Scientist: The target is a HEAT repeat domain-containing protein from Pseudomonadota, with this sequence: MRSRNAVDAEGGFLVLQRIASNRVAELLAEFETETDEGVRCWLLELIGEARSPAGFDLFCEQFAVGRESLRNWGIRGLQLLATPEARSFLYERGLPRTPA

The starting design is a 93-residue minibinder: SEEEEEEELKEEIAKLFEKLKKIVSKYDEDLAEILDEIIEEIKSMSGEPREFLKYFFRDGAPIFFEPYGDDLSEKDKDELFRIFIEMLRLAGR

The two are predicted to dock like this:
């Protein structure tokens, strides 16, 4: 029996994340050209779930200049990335180093 | 005209779903048949095709990939990625 709830929708996004995880450079290029805030948030979420160091500069940028939604996805991207640089960035700014 | 632009968008979205169907049919014929129904709905709908695409991307896609996600070849994963990026582009316009 199939369940339709928030977990099921997130499960499908996980499949999409698995497909996208090795293509971070392409996601970054799409983000650079995309103008719709909702799509930009979706792209940033995917880049964050890939946990790639290639996303670090973008996450920091969206924290610094993004509107509230993009800023929050930037913070989450840094939390998921969890590199020494990402953790230092979060620590220096009083931000939690792990997702809420 | 706005009517011509909407019909062109429906055709673009339908073409993306036809590409998706070709991949899905390698793994699950029942899901491929559901995609045929979706393609006909897209071509005949009298609503906003972008809203359907947003729904599918966020909420519908899980159904079509969970059963065989681990079985996808690298070639099929690459093509699925391109299809989804194009869906995002169309949804964001």
């Amino acid at each position: 029996m199939r369940s339709r709830n928030a977990v099921d929708a997130e499960g499908g996004f996980l499949v999409l994340q698995r497909i996208a995880s090795n293509r971070v450079a392409e996601l970054l290029a799409e983000f650079e050209t995309e103008t719709d805030e909702g799509v930009r948030c979706w792209l940033l979420e995917l880049i964050g779930e890939a946990r790639s160091p290639a996303g670090f500069d973008l996450f920091c940028e969206q924290f610094a200049v993004g509107r509230e939604s993009l800023r929050n996805w930037g913070i989450r991207g840094l939390q998921l990335l969890a590199t020494p640089e990402a953790r230092s960035f979060l620590y220096e700014r009083g931000l939690p180093r792990t997702p809420a | 005209s706005e009517e011509e632009e909407e019909e062109e968008l429906k055709e673009e979205i339908a073409k993306l779903f036809e590409k998706l169907k070709k991949i899905v049919s390698k793994y699950d014929e029942d899901l491929a048949e559901i995609l045929d129904e979706i393609i006909e709905e897209i071509k005949s709908m009298s609503g906003e095709p972008r809203e359907f695409l947003k729904y599918f991307f966020r909420d519908g896609a899980p159904i079509f990939f969970e059963p065989y996600g681990d079985d996808l070849s690298e070639k099929d994963k690459d093509e699925l990625f391109r299809i989804f990026i194009e869906m995002l582009r169309l949804a964001g316009r």

How does it sit on the target?

Colleague: Every structure and binding outcome here is a computer prediction, not a measurement. The binder docks through helices 3 and 4. Its Lys54, Phe57, Arg58 and Leu88 gather around target Trp42, while its Phe65, Leu80, Phe81 and Phe84 cover a hydrophobic strip including target Val15, Leu16 and Ile19. Binder Asp70, Asp78 and Arg89 form salt bridges with target Arg18, Arg23 and Glu30, respectively.

Scientist: So if I introduce Ile85→Asn/Leu88→Ile/Gly92→Gln, does binding go down?

Colleague: Yes, predicted binding drops, so the start remains our parent sequence, the best design so far. Binder Ile85 rests against target Glu30 and Leu88 against target Trp42, while Gly92 only skims the surface. The candidate has no reliable pose, so contacts cannot tell us which swap hurts.

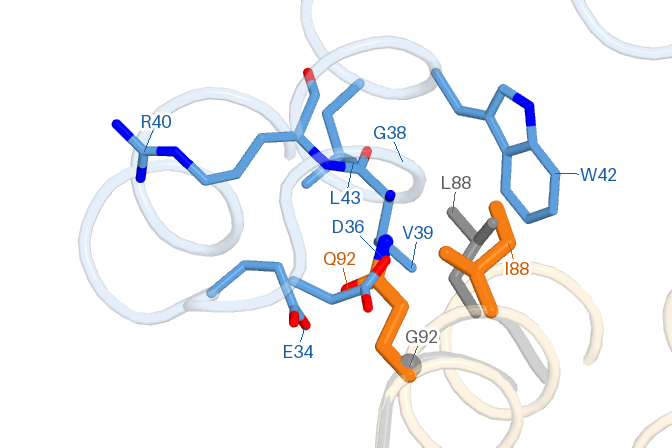
Leu88→Ile/Gly92→Gln is overlaid on the earlier pose near target Glu34, Val39 and Trp42, with old side chains gray, new ones orange and target residues blue. Throughout, dashed lines are the polar contacts of just the one model drawn; a bond that most other predictions lack is treated as absent in the text.

Scientist: Does Phe65→Ile make this binder stickier to the target?

Colleague: Yes, it is predicted to be stickier, and it becomes the parent sequence. On helix 3, phenylalanine meets target Val15, whereas isoleucine also reaches target Ile19. The smaller, branched side chain probably fits this aliphatic patch better than a flat ring.

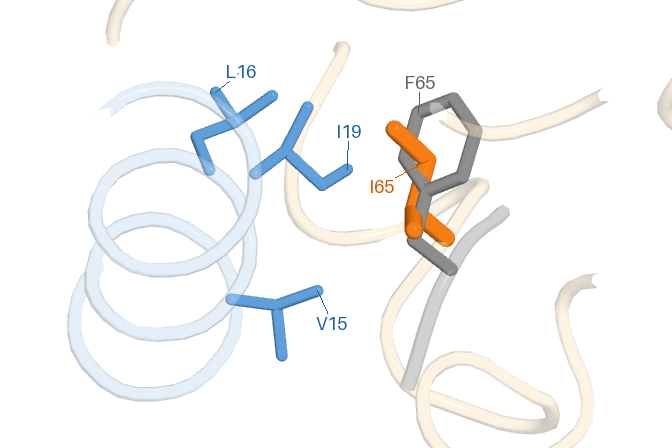
Phe65→Ile is shown beside target Val15, Leu16 and Ile19.

Scientist: Is the Asp70→Leu/Arg82→Gln/Arg89→Lys/Ala91→Gly candidate going to bind worse?

Colleague: No, about equally in the prediction, so the parent sequence stays. Binder Asp70, in a loop, and Arg82, on helix 4, lose their salt bridges to target Arg18 and Glu26. Lys89 keeps the bridge to target Glu30, Gly91 gives up a faint touch on target Val39, and the pose moves. The lost bridges may be dispensable, or another swap may compensate.

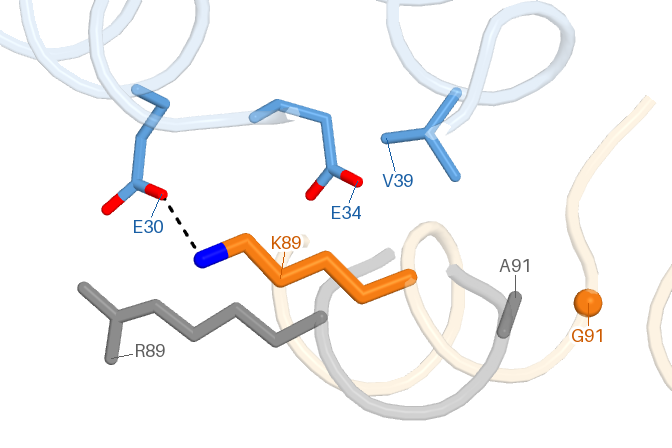
Arg89→Lys/Ala91→Gly is shown with target Glu30, Glu34 and Val39.

Scientist: True or false: with Glu66→Leu/Leu88→Glu/Arg89→Phe/Ala91→Ser, the binder no longer binds as well as the parent sequence.

Colleague: True, it is predicted to bind far less well, and is dropped. No dependable pose emerges. In the parent sequence, Leu88 nestles against target Val39, Trp42 and Leu43, and Arg89 pairs with target Glu30; the other two positions make only glancing contact. Putting a charge into a greasy patch and removing a salt bridge are both plausible costs.

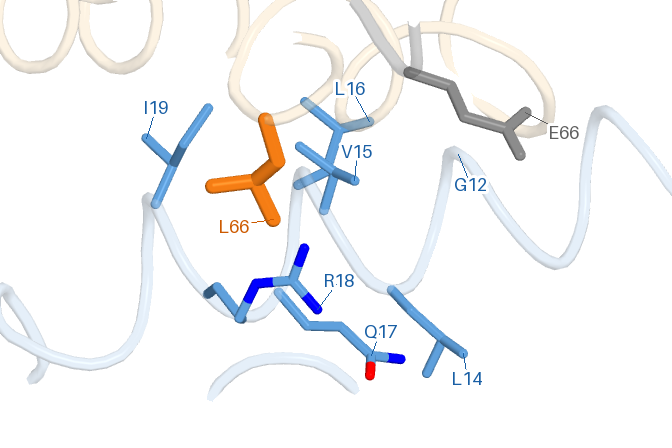
Glu66→Leu is overlaid on the earlier pose near target Gly12, Val15 and Arg18.

Scientist: For Arg58→Gln/Phe81→Leu/Ile85→Thr, which way does binding move, if at all?

Colleague: Downward: computed binding deteriorates sharply, so we keep the parent sequence. There, binder Arg58 bridges to target Glu45, Phe81 spans target Ile19, Ala20, Arg23, Glu26 and Leu27, and Ile85 meets target Glu30. All three side chains shrink, which may leave too little complementary surface, but the candidate cannot be placed reliably.

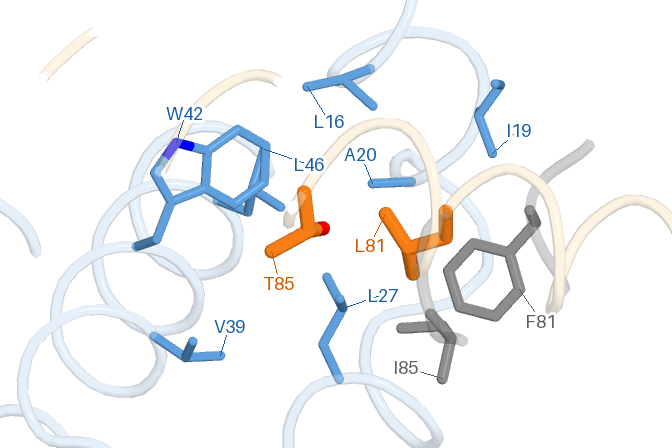
Phe81→Leu/Ile85→Thr is shown with target Leu16, Ile19, Leu27 and Trp42.

Scientist: If Ile38→Tyr/Tyr68→Glu/Asp71→Glu went into the binder, would the complex be more or less stable?

Colleague: More stable, as modelled, and all three swaps carry forward. Position 38 is on helix 2, the others are in a loop, and none holds a lasting target contact before or after. The binder repositions: its Phe56 and Phe57 gain contact with target Gly12, Phe57 also reaches target Phe13, and its Lys54 and Pro62 lose contacts. The effect appears indirect, and no single swap can take credit.

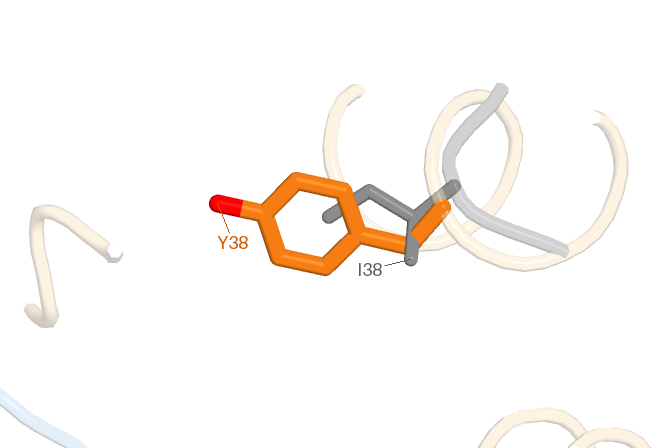
Ile38→Tyr is shown with the old binder overlaid on the new pose and no target residue near enough to draw.

Scientist: If I introduce Phe56→Tyr/Arg58→Asp/Pro62→Lys, does binding fall?

Colleague: Yes, predicted binding falls steeply, and these helix 3 swaps are discarded. In the altered pose, position 56 loses its backbone hydrogen bond to target Gly12, and 62 stays peripheral. Binder Arg58 lies against target Phe13 and Trp42 and pairs with target Glu45, while aspartate merely grazes the tryptophan. A short, acidic side chain probably suits that glutamate's neighbourhood poorly.

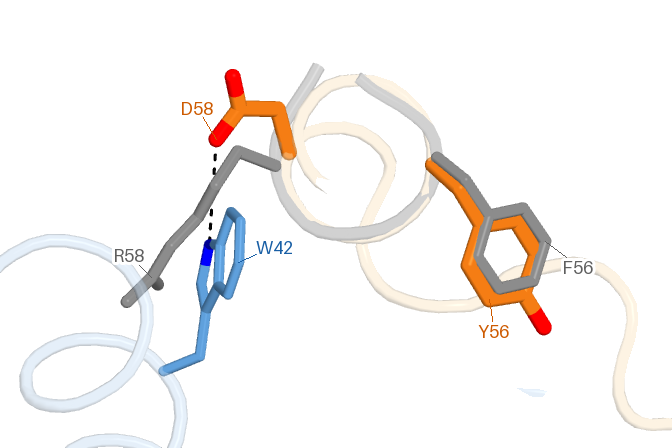
Phe56→Tyr/Arg58→Asp is shown near target Trp42, with the old binder overlaid on the new pose.

Scientist: Does Arg89→Lys alone make the binder stickier?

Colleague: Yes, stickier by prediction, and it joins the parent sequence. On helix 4, arginine bridges to target Glu30 and Glu34, and lysine only to Glu30, so the contacts don't explain the gain. The same swap appeared in an earlier neutral group, where its companions or the different background may have hidden a benefit.

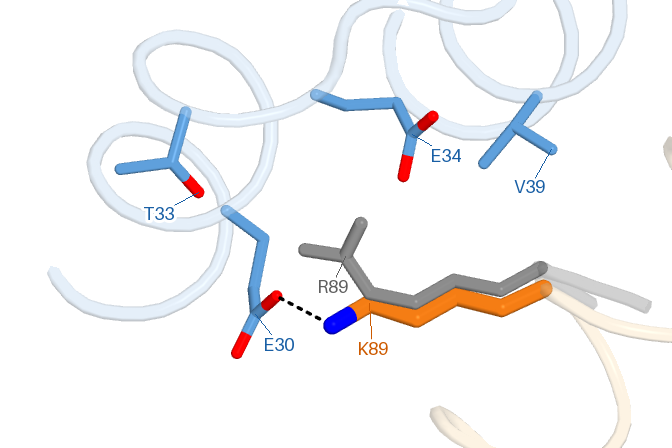
Arg89→Lys is shown with target Glu30, Thr33, Glu34 and Val39.

Scientist: True or false: with Phe57→Leu, binding falls short of the parent sequence.

Colleague: True, it is expected to bind less well, so phenylalanine stays. This helix 3 residue touches target Gly12, Phe13, Leu16 and Trp42, and shares a backbone hydrogen bond with Phe13. Leucine retains only the tryptophan contact, and as the pose changes, binder Phe56 loses its backbone bond too. In this arrangement the broad ring seems to help hold the target's Gly12 region.

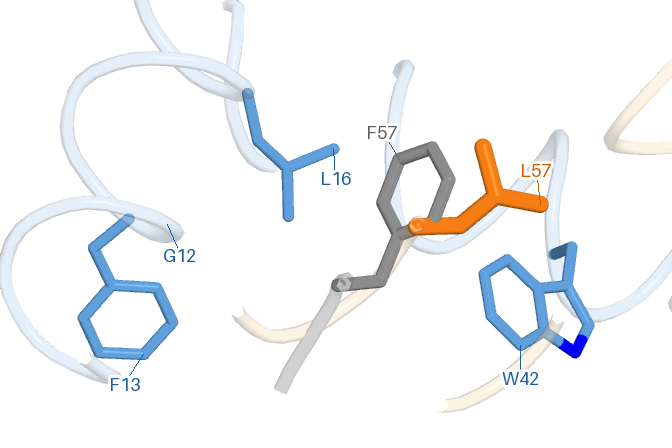
Phe57→Leu is shown among target Gly12, Phe13, Leu16 and Trp42.

Scientist: For Asp59→Arg/Ala61→Ile/Phe81→Ala, what is the direction of any change in binding?

Colleague: Downward, by a large predicted margin, and the parent sequence stands. On helix 3, Asp59 brushes target Ala9 and Ala61 sits against target Gly11. Binder Phe81 covers the target's surface from Leu16 to Leu27, which a methyl group could hardly do. Both candidates replacing that ring fare badly, though neither isolates it or yields a trustworthy pose.

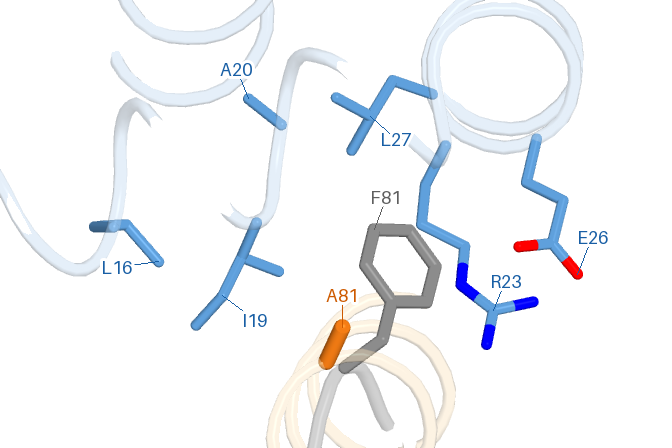
Phe81→Ala is shown with target Leu16, Ile19, Ala20, Arg23, Glu26 and Leu27.

Scientist: With Asp59→Ile/Phe64→Lys/Glu66→Arg/Asp78→Asn, would the complex be more or less stable?

Colleague: About equally stable in the model, so nothing carries forward. Binder Lys64 and Ala61 gain hydrogen bonds to the backbone of target Asp8 and Glu10. Position 78 trades its salt bridge with target Arg23 for a hydrogen bond, 66 loses a light touch on target Arg18, and 59 stays marginal. Gains and losses may cancel.

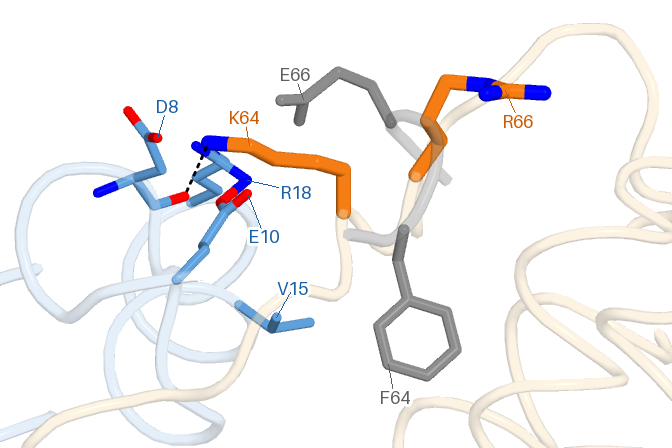
Phe64→Lys/Glu66→Arg is shown with target Asp8, Glu10, Val15 and Arg18.

Scientist: So if I introduce Lys54→Glu/Asp59→Asn/Pro62→Ala/Leu88→Val, does binding go down?

Colleague: No, predicted binding goes up, making this the parent sequence. Two previously unengaged helix 3 positions now make contact: Glu54 with target Trp42, and Ala62 with target Val15, Arg18 and Ile19. Binder Ala62 and Glu66 both gain backbone hydrogen bonds with that arginine. Asn59 stays at the fringe, and Val88 keeps only target Trp42 of leucine's partners. Meanwhile, binder Phe56 and Phe57 lose contacts around target Gly12. Removing a helix-straining proline might enable this new seating, but the swaps are not separated.

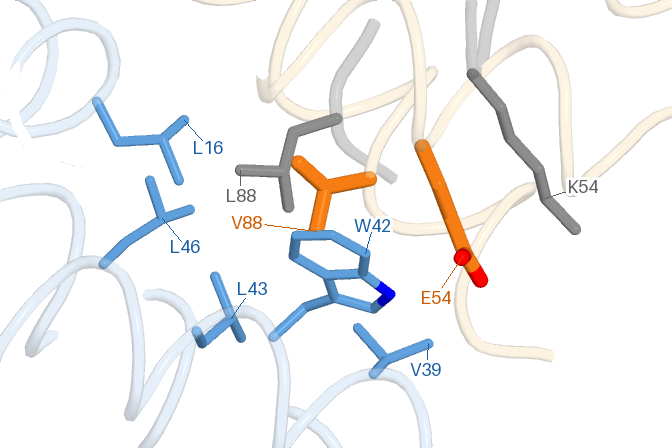
Lys54→Glu/Leu88→Val is shown with target Leu16, Val39, Trp42, Leu43 and Leu46.

Scientist: Does Gly60→Ile/Ile63→Glu/Glu66→Val make it stickier?

Colleague: No, it is predicted to be far less sticky, and is set aside. On helix 3, Ile60 finds no stable partner and position 63 leaves target Val7. In the binder's loop, Glu66 lies against target Arg18 and Ile19 and hydrogen-bonds with target Arg18 and Asn22, whereas valine scarcely reaches the arginine. Losing that network is a plausible cause.

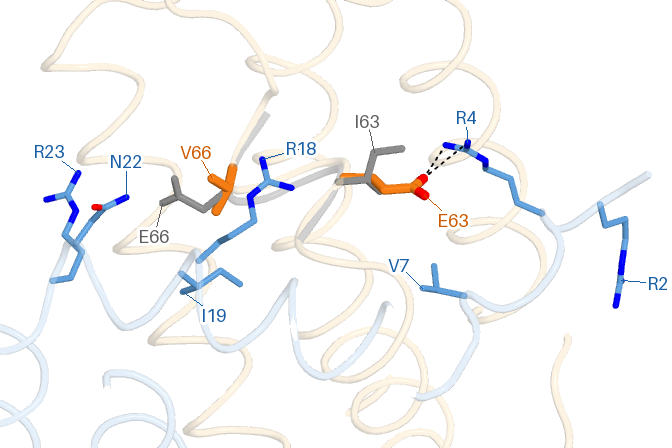
Ile63→Glu/Glu66→Val is shown with target Val7, Arg18, Ile19 and Asn22.

Scientist: True or false: with Phe57→Leu/Gly60→Ile/Ile63→Glu, it no longer binds as well as the parent sequence.

Colleague: False; it is predicted to bind better, and all three swaps are kept. Binder Glu63 forms a salt bridge with target Arg18, and Ile60 grazes target Val15, although Ala62 loses its backbone bond. Phe57→Leu hurt earlier, but in the parent's current pose the ring meets only target Trp42, a contact leucine preserves. Since the previous candidate shares the other two swaps, suspicion for its decline falls on Glu66→Val.

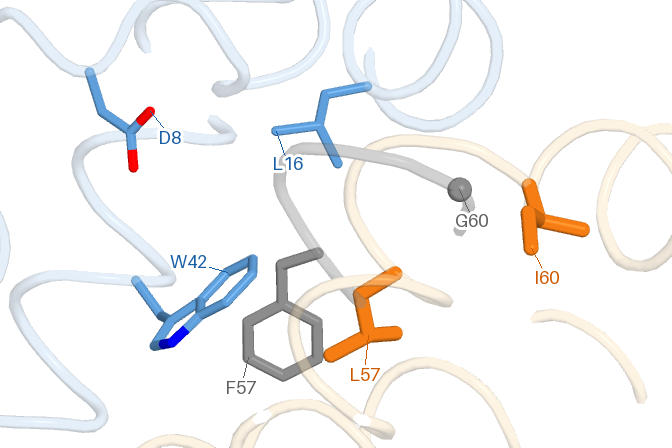
Phe57→Leu/Gly60→Ile is shown with target Asp8, Leu16 and Trp42.

Scientist: For Asp36→Gln/Ser44→Gly/Glu66→Val, which way does binding go?

Colleague: Downward: modelled binding deteriorates, and the parent sequence stays. Positions 36 and 44, on helix 2, have no persistent target contact either way. Val66 keeps target Ile19 but loses the packing and backbone hydrogen bond with target Arg18, and binder Ala62 slips away from both. That again suggests glutamate suits this spot better than a short, branched hydrophobe.

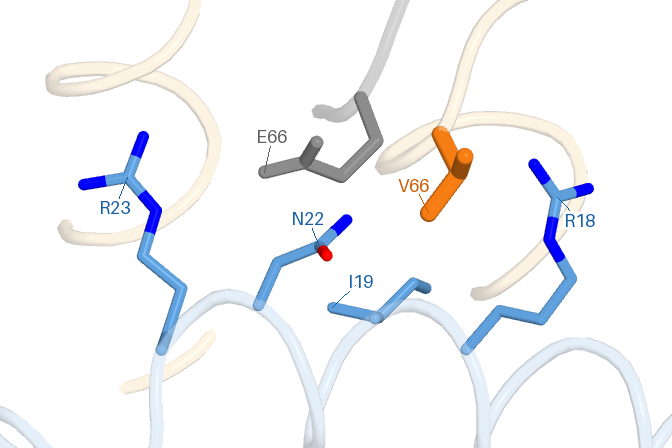
Glu66→Val is shown with target Arg18, Ile19, Asn22 and Arg23.

Scientist: If Arg58→Ile/Glu63→Asp/Arg93→Met went in, would the complex be more or less stable?

Colleague: Far less stable, by prediction, so none is kept. Binder Ile58 touches target Arg4 and Trp42 but cannot pair with target Glu45. Asp63 loses the bridge to target Arg18, perhaps because it is one carbon shorter. Terminal position 93 gives up only faint contacts. The binder also moves, and the two missing salt bridges are the likeliest explanation.

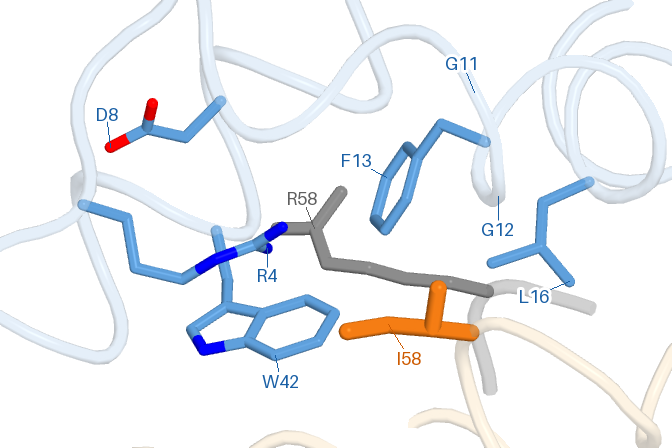
Arg58→Ile is shown with target Arg4, Phe13, Leu16 and Trp42.

Scientist: If I introduce Glu54→Asn, does binding drop?

Colleague: No, predicted binding holds steady, and the parent sequence is unchanged. On helix 3, glutamate leans against target Trp42, while asparagine hydrogen-bonds to it, apparently an even trade.

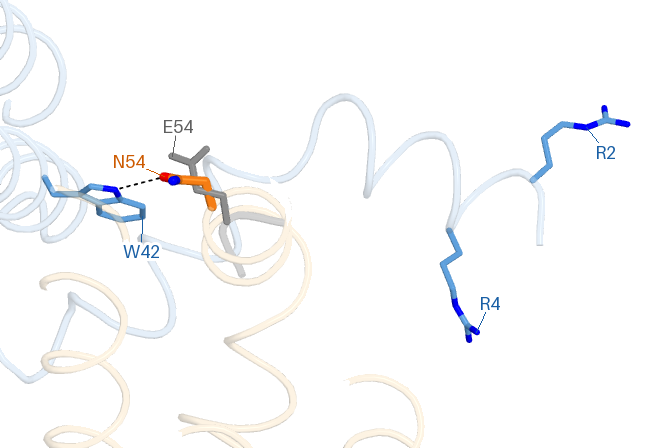
Glu54→Asn is shown with target Arg2, Arg4 and Trp42.

Scientist: Does Glu54→Val make the binder stickier?

Colleague: No, about equally sticky in the model, so glutamate stays. Valine also rests on target Trp42, and binder Arg82 gains a salt bridge to target Glu30 without a net benefit. Position 54 seems to accept acidic, polar or hydrophobic side chains.

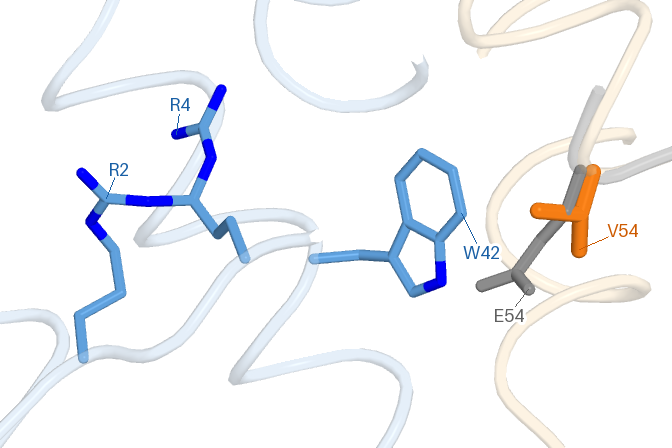
Glu54→Val is shown with target Arg2, Arg4 and Trp42.

Scientist: Which design comes out best overall?

Colleague: The one that gained Phe57→Leu/Gly60→Ile/Ile63→Glu on top of the earlier retained swaps. It is predicted to bind far better than the start, with a confidently modelled interface. Its sequence is: SEEEEEEELKEEIAKLFEKLKKIVSKYDEDLAEILDEYIEEIKSMSGEPREFLEYFLRNIAAEFIEPEGDELSEKDKDELFRIFIEMVKLAGR

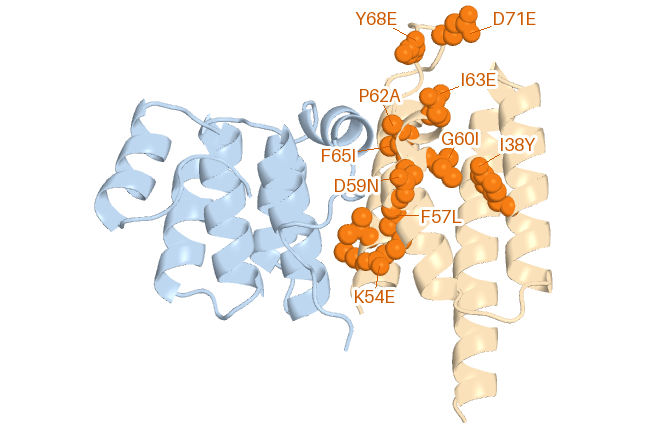
The whole final complex shows the target in pale blue, the binder in pale orange and side chains that differ from the start as orange spheres.

Scientist: So what does this target want from a binder?

Colleague: The predictions favor hydrophobic cover over two patches. Around target Trp42, that means binder Leu57, Val88 and Ala91, with some freedom at 54. Around target Ile19, it means a small Ala62, a branched Ile65 and the rings of Phe81 and Phe84, with Ile85 alongside on target Glu30. They also favor complementary charges around those patches: binder Arg58 for target Glu45, Glu63 for target Arg18 and Lys89 for target Glu30, plus Glu66 lying against target Arg18 and Ile19. The bridge from binder Asp78 to target Arg23 looks more negotiable.

They argue against shrinking binder Phe81, putting an acid at 88, removing the positive charge at 58, shortening Glu63 or placing valine at 66, though each warning comes from grouped swaps. They also favor matching the side chain to the pose: phenylalanine at 57 when it reaches target Gly12 and Phe13, with leucine sufficient when it meets only target Trp42.